The target was a polyketide cyclase from Bacillaceae.

Target sequence: MSAFHDEATIDAPIEEAFAFAANPENAVQFMENVIKVEKLTDGPAAAGSKYRETREIRGRQASAVIEFTEYVPSAKFSVKSEMNGMETVYHYSFTKAGNQTVIRFECEITAKTLKMKLIKPVFVKIMKKEDGDHLKHLKKAIEAQKQSE

Starting binder sequence: DDDDDPSLNLAQYIVDFAEFYLEKVSGLSDEEQIRKVSERMKEMFGDLLTEDEILIIVRALLLV

Folding the sequences together gives this model.
Amino acid sequence: MSAFHDEATIDAPIEEAFAFAANPENAVQFMENVIKVEKLTDGPAAAGSKYRETREIRGRQASAVIEFTEYVPSAKFSVKSEMNGMETVYHYSFTKAGNQTVIRFECEITAKTLKMKLIKPVFVKIMKKEDGDHLKHLKKAIEAQKQSE
Amino acid sequence: DDDDDPSLNLAQYIVDFAEFYLEKVSGLSDEEQIRKVSERMKEMFGDLLTEDEILIIVRALLLV
Repeated sequence: MSAFHDEATIDAPIEEAFAFAANPENAVQFMENVIKVEKLTDGPAAAGSKYRETREIRGRQASAVIEFTEYVPSAKFSVKSEMNGMETVYHYSFTKAGNQTVIRFECEITAKTLKMKLIKPVFVKIMKKEDGDHLKHLKKAIEAQKQSE
Repeated sequence: DDDDDPSLNLAQYIVDFAEFYLEKVSGLSDEEQIRKVSERMKEMFGDLLTEDEILIIVRALLLV
């Protein structure tokens, strides 16, 4: 069951929109406080690829590992992370709309422990408040990268 | 993507922060741990969370 979702129309071809969005190393360009992304697995991006993302948040550095659970070029990808029994999966799908791309986002959150089940309503509120408009920033980054002509 | 990494997103950071500080005061009574950690969380995240929401997090983390 989706905790929250969003949709954006990107003024870029689907191959370009996907390549940018599905590369975690681009997060430093548009993600708040991301200071480093390290690829942990060899080879091209695919299901099973892992990255470590480091941020500075409120005066502290924090890192986490993210993993692609789906990766279908120019179509969709999903990224999973888990902390202390709270699993989050972000699903992205891409649809061609003429010369533009429609990106759809869904967040799925699963609490695997009693402690996390109790925390989940507050957790979802914080994630929605922080991430509710991240597709807007992604859109701006993709469109700024592509200066056609 | 910032939403690809729940341990780096603000929600996971807040929960991790609470766990970190509960560990630092683990020698105190549960009531004192709740009071100290909740005060610290209000200082850091009071612009995002109500006192009740902070208590939900802190009390849940102290369960068994």

All structures and outcomes below were computed predictions for the binding interface, not measurements.

## Candidate 1: E53->H

The E53->H variant underperformed the starting sequence in predicted binding. In the binder's third helix, E53 had lain against target V122 and K125 and formed a salt bridge with the lysine. Histidine kept both neighbors but lost the bridge, so either the missing charge or the ring's shape may have been responsible. The start remained the parent sequence.

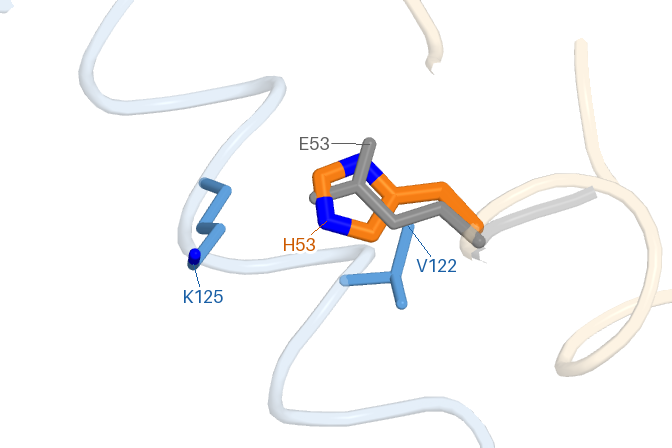
E53->H near target V122 and K125, with the old side chain in gray, the new one in orange and target residues in blue. Throughout, dashed lines are the polar contacts of just the one model drawn; the discussion ignores those that don't recur across predictions.

## Candidate 2: S7->G and L8->G

With S7->G and L8->G, the binder was predicted to bind much more strongly. In the loop before the first helix, S7 had rested on target A64 and M83, and L8 on A62 and A64. G7 only grazed the target, while G8 formed a backbone-to-backbone hydrogen bond with target S63.

The pose shifted, bringing binder N9 against target R55 and binder L10 against target I57, and letting binder Q12 hydrogen-bond to target S81. Small, flexible glycines probably let the loop approach the target strand, although neither edit was tested alone. Both entered the parent sequence.

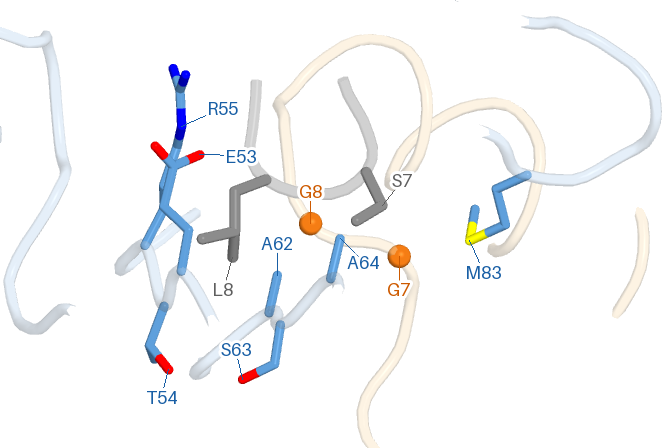
S7->G and L8->G with target residues including R55, A62, S63, A64 and M83.

## Candidate 3: A11->I

The A11->I variant was dropped for weaker predicted binding. Isoleucine touched the same target residues as this first-helix alanine: F123, I126 and M127. However, binder L10 lost contact with target I57 and E130, and binder Q12 lost its bond to target S81. The larger side chain may have pushed the helix out of a close fit.

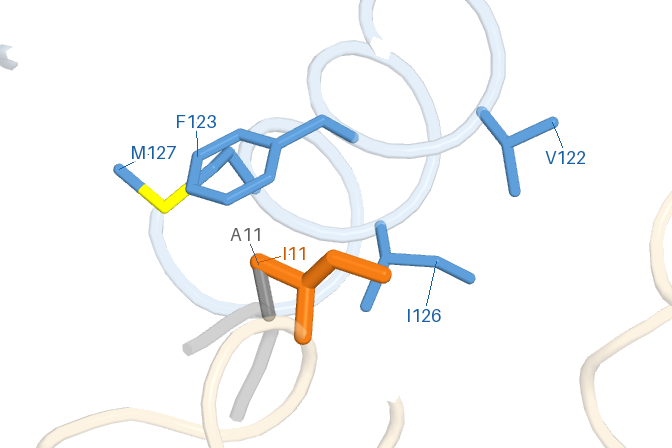
A11->I beside target V122, F123, I126 and M127.

## Candidate 4: I57->H and L63->D

Predicted binding of the variant carrying I57->H and L63->D fell far below that of the parent sequence. Binder I57, in the third helix, had made hydrophobic contact with target I119 and V122; histidine instead hydrogen-bonded to the backbone of target L118. Near the binder's end, L63 had touched target K115 and bonded to it through the backbone, whereas D63 made no stable contact. Losing nonpolar contact was a plausible cause, but the two edits' effects could not be separated.

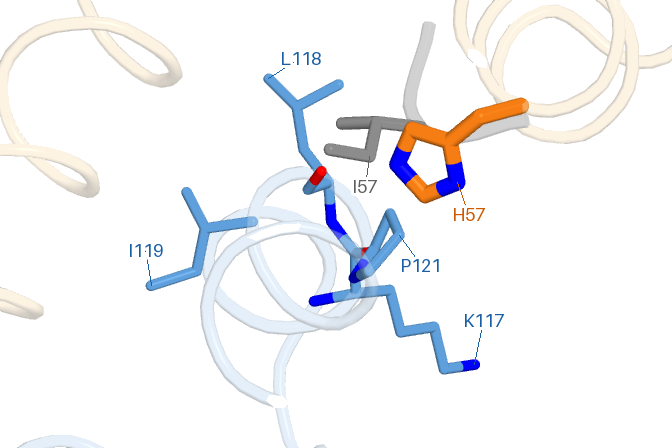
Binder I57->H near target K117, L118, I119 and P121, with the old binder overlaid on the new pose.

## Candidate 5: E19->I

After the edit E19->I, the binder was expected to bind more strongly. This first-helix position traded a hydrogen bond with target N84 for close contact with the same residue, and binder Y13 gained contact with target A62. Isoleucine may have helped by removing a charge that was costly to shield from water. The edit was carried into the parent sequence.

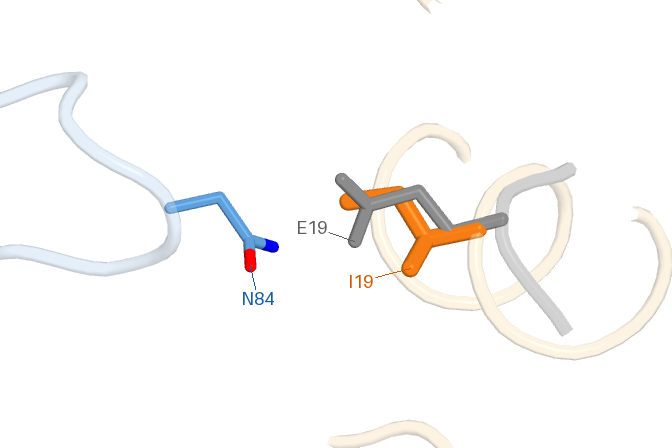
E19->I beside target N84.

## Candidate 6: V15->I

The V15->I variant brought no predicted gain or loss and was not retained. Valine, in the first helix, had touched target M116 and F123, and isoleucine also reached N84 and I119. Binder Y13, D16 and I19 meanwhile lost contact with target A62, M83 and N84, respectively, so the changes may have offset one another.

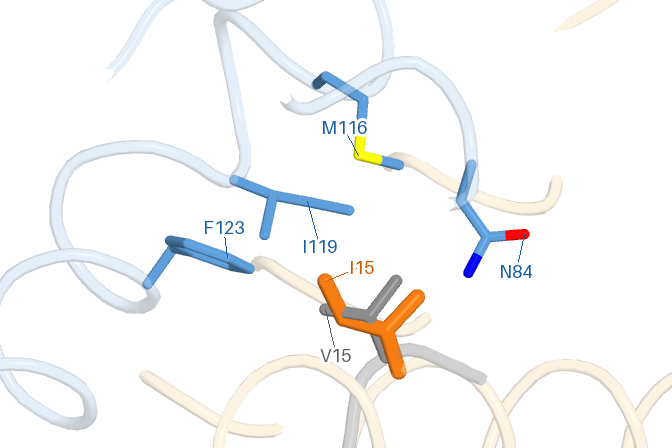
V15->I among target N84, M116, I119 and F123.

## Candidate 7: Q12->L and I57->V

The variant with Q12->L and I57->V underperformed the parent sequence in modelled binding. Binder L12 stayed against target M83 and F123 but could not reproduce glutamine's hydrogen bond to S81. Binder V57 still met target I119 and V122, with less nonpolar surface. Either edit could have contributed, and neither was kept.

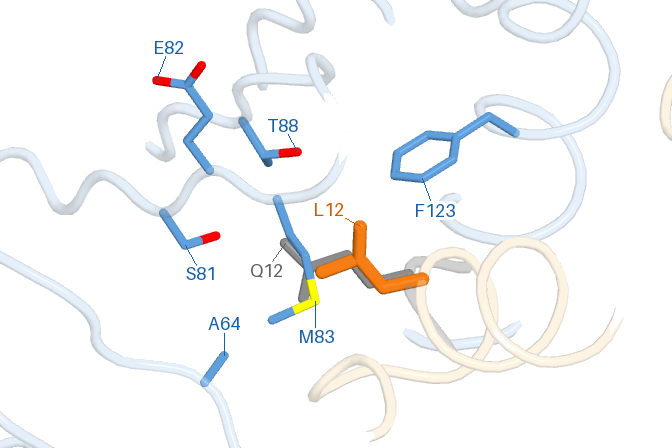
Q12->L with target residues including S81, M83 and F123.

## Candidate 8: F45->Y

With F45->Y, the binder was predicted to bind about as strongly as before. Both rings lay against target R58 from the second helix, and the added hydroxyl made no new contact. Binder D16 and M44 lost close contact with target M83 and R58, respectively, at no evident cost. The parent sequence was unchanged.

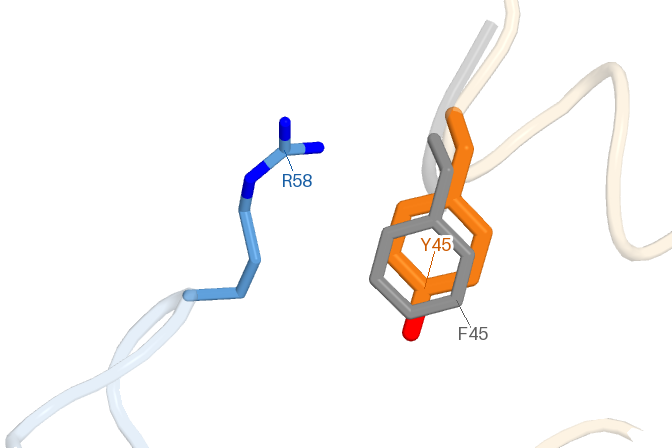
F45->Y beside target R58.

## Candidate 9: A11->E

The A11->E variant was rejected, with far weaker predicted binding. Glutamate took alanine's place against target F123, I126 and M127, bringing a negative charge close to target E130. Crowding, charge burial and repulsion probably compounded one another. Together with A11->I, this suggested a site suited to a small, uncharged side chain.

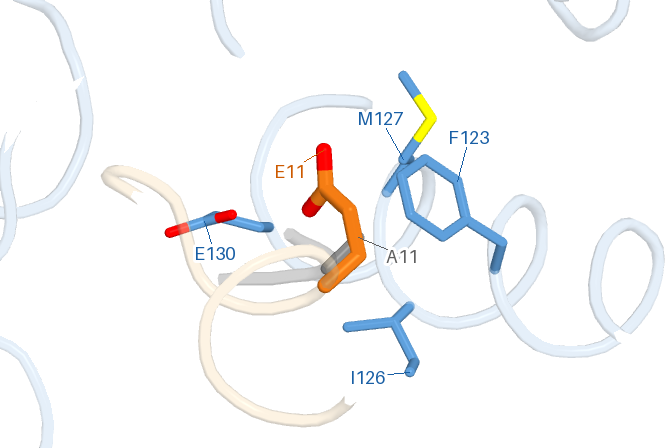
A11->E near target F123, I126, M127 and E130.

## Candidate 10: G8->S and Y13->E

The variant combining G8->S and Y13->E trailed the parent sequence in predicted binding. Binder S8 lost glycine's backbone bond to target S63 and only brushed R55. Binder E13 kept contact with target I57, lost A62 and formed a salt bridge with R60. The pose shifted, and binder Q12 bonded to the backbone of target M83 instead of S81. The new bonds apparently did not make up for the losses.

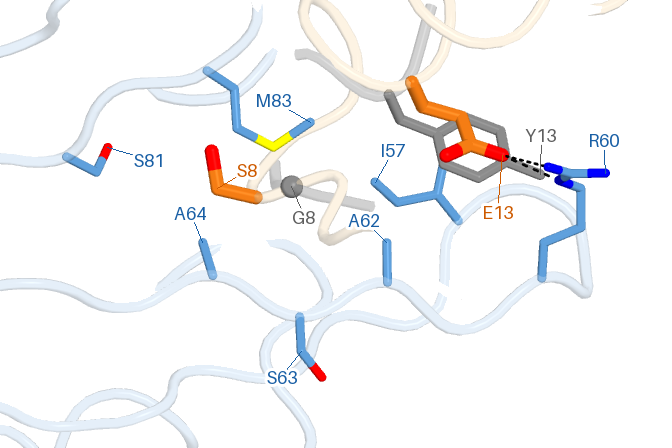
G8->S and Y13->E with target residues including I57, R60, A62 and S63.

## Candidate 11: Q12->N

The edit Q12->N was predicted to leave binding about as strong, and was not adopted. Asparagine kept contact with target M83 and F123 but lost the hydrogen bond to S81. That bond therefore seemed dispensable, and its loss alone was unlikely to explain candidate 7.

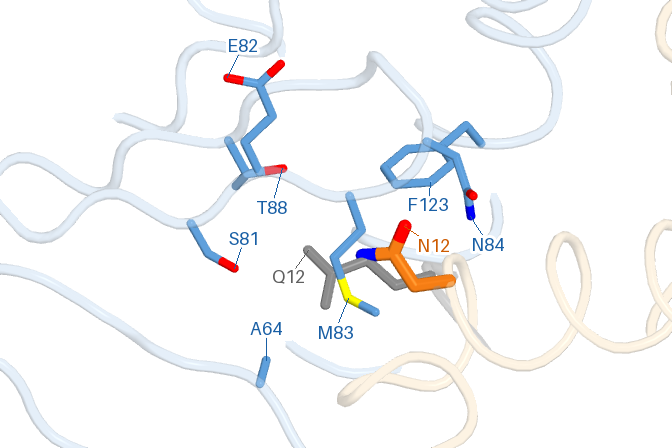
Q12->N with target residues including S81, M83, N84 and F123.

## Candidate 12: Y13->I

The Y13->I variant was dropped for much weaker predicted binding. Isoleucine touched target I57 and A62 just as tyrosine had, and binder N9 gained contact with target M127. These contacts did not explain the decline.

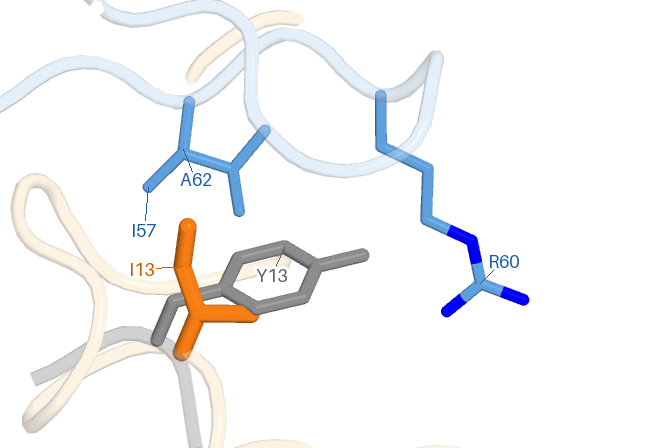
Y13->I beside target I57, R60 and A62.

## Candidate 13: G8->I and L61->W

The variant with G8->I and L61->W underperformed the parent sequence in computed binding. Binder I8 exchanged the backbone bond with target S63 for one with R55, and touched A64. In the third helix, W61 kept its backbone bond to target K115 but leaned on that residue instead of I119. The pose shifted, and binder L63 lost its bond to target K115, while binder V64 gained contacts nearby. As in candidate 10, loss of the S63 bond may have mattered, but a second edit obscured the cause.

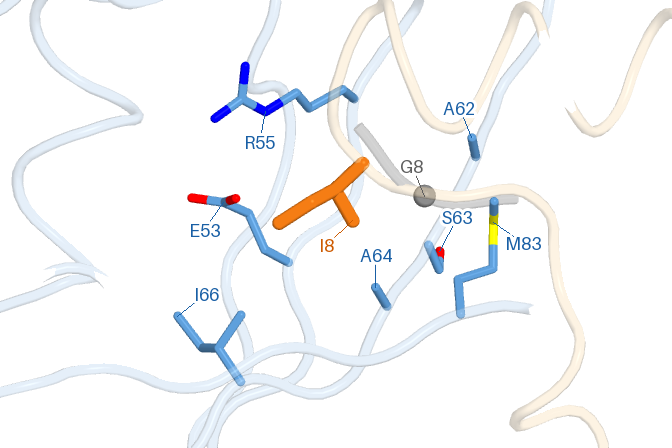
G8->I with target residues including R55, S63 and A64.

## Candidate 14: L10->E

With L10->E, the binder was expected to bind about as strongly as the parent sequence. At the start of the first helix, glutamate preserved leucine's contacts with target I57 and I126 and its backbone bond to E130. It gained a salt bridge with target R58 but sat near the like charge of E130, effects that may have cancelled. Leucine was retained.

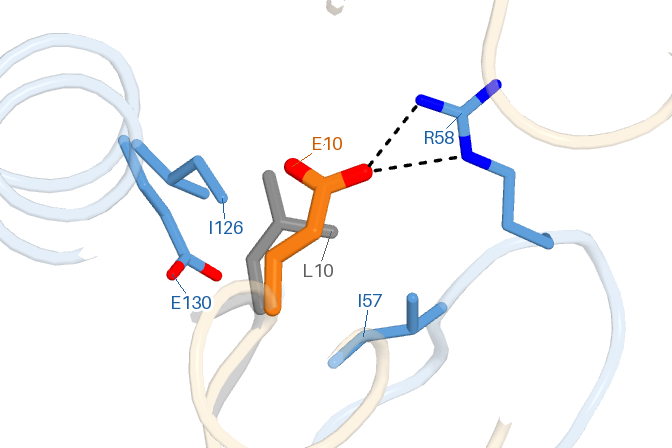
L10->E among target I57, R58, I126 and E130.

## Candidate 15: E53->Q

The E53->Q variant showed neither gain nor loss in predicted binding and was set aside. Glutamine remained against target V122 but gave up all contact with K125, including the salt bridge. The decline with E53->H thus more likely reflected histidine itself than the missing bridge.

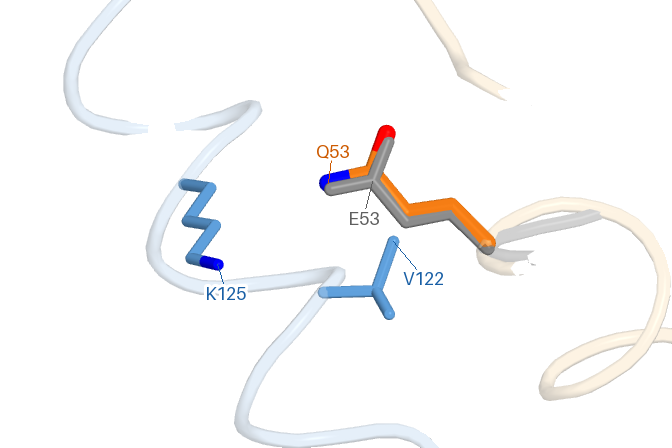
E53->Q near target V122 and K125.

## Candidate 16: L48->Q and A60->K

The variant with L48->Q and A60->K was discarded for weaker predicted binding. Binder L48, in the second helix, had rested against target K129, whereas glutamine only skimmed K129 and R58. In the third helix, K60 kept alanine's contacts with target L118 and I119, but binder I57 lost contact with target I119. Reduced contact at position 48, a long charged side chain on a hydrophobic patch, or both could have been responsible.

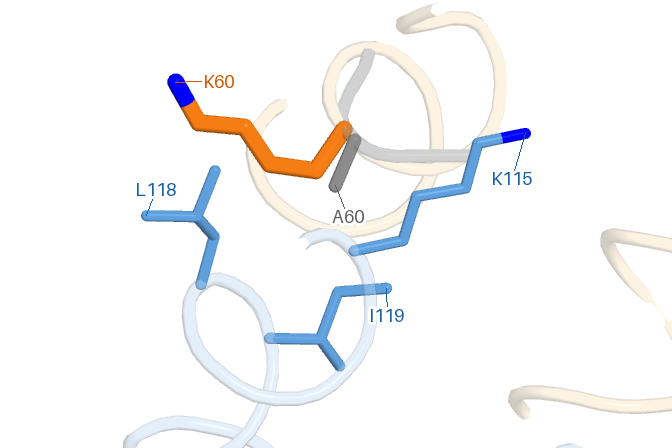
A60->K beside target K115, L118 and I119.

## Final sequence and interface preferences

The best sequence overall was candidate 5, which carried S7->G, L8->G and E19->I and was predicted to bind far better than the start.

Final binder sequence: DDDDDPGGNLAQYIVDFAIFYLEKVSGLSDEEQIRKVSERMKEMFGDLLTEDEILIIVRALLLV

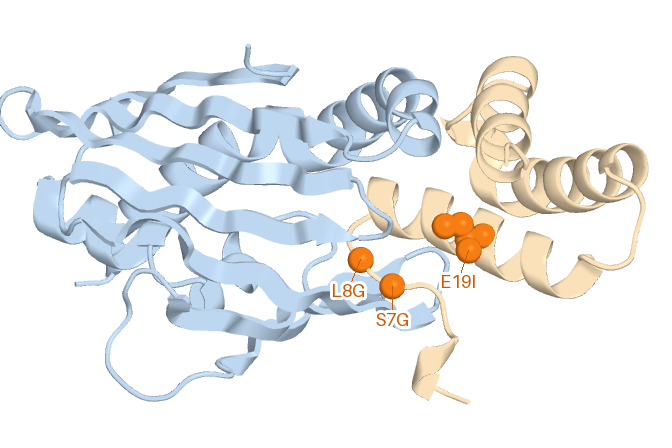
The final complex, with the target in pale blue, the binder in pale orange and side chains that differ from the start as orange spheres.

The predictions favored a first helix seated closely on target F123, I126 and M127, with a small alanine at binder position 11. They also favored tyrosine at 13 against target I57 and A62, isoleucine over glutamate at 19, and a glycine pair at 7 and 8, where the backbone bonded to target S63. Nonpolar residues at binder positions 57, 60 and 61 covered the patch formed by target L118, I119 and V122, although support for them, and for binder L48 and L63, came only from paired edits.

The clearest changes to avoid were bulk or negative charge at binder position 11, isoleucine at 13 and histidine at 53. Similar side chains were tolerated at 12, 15 and 45, as were glutamate at 10 and glutamine at 53. Overall, predicted binding appeared to depend more on close fit and nonpolar contact than on any single salt bridge tested.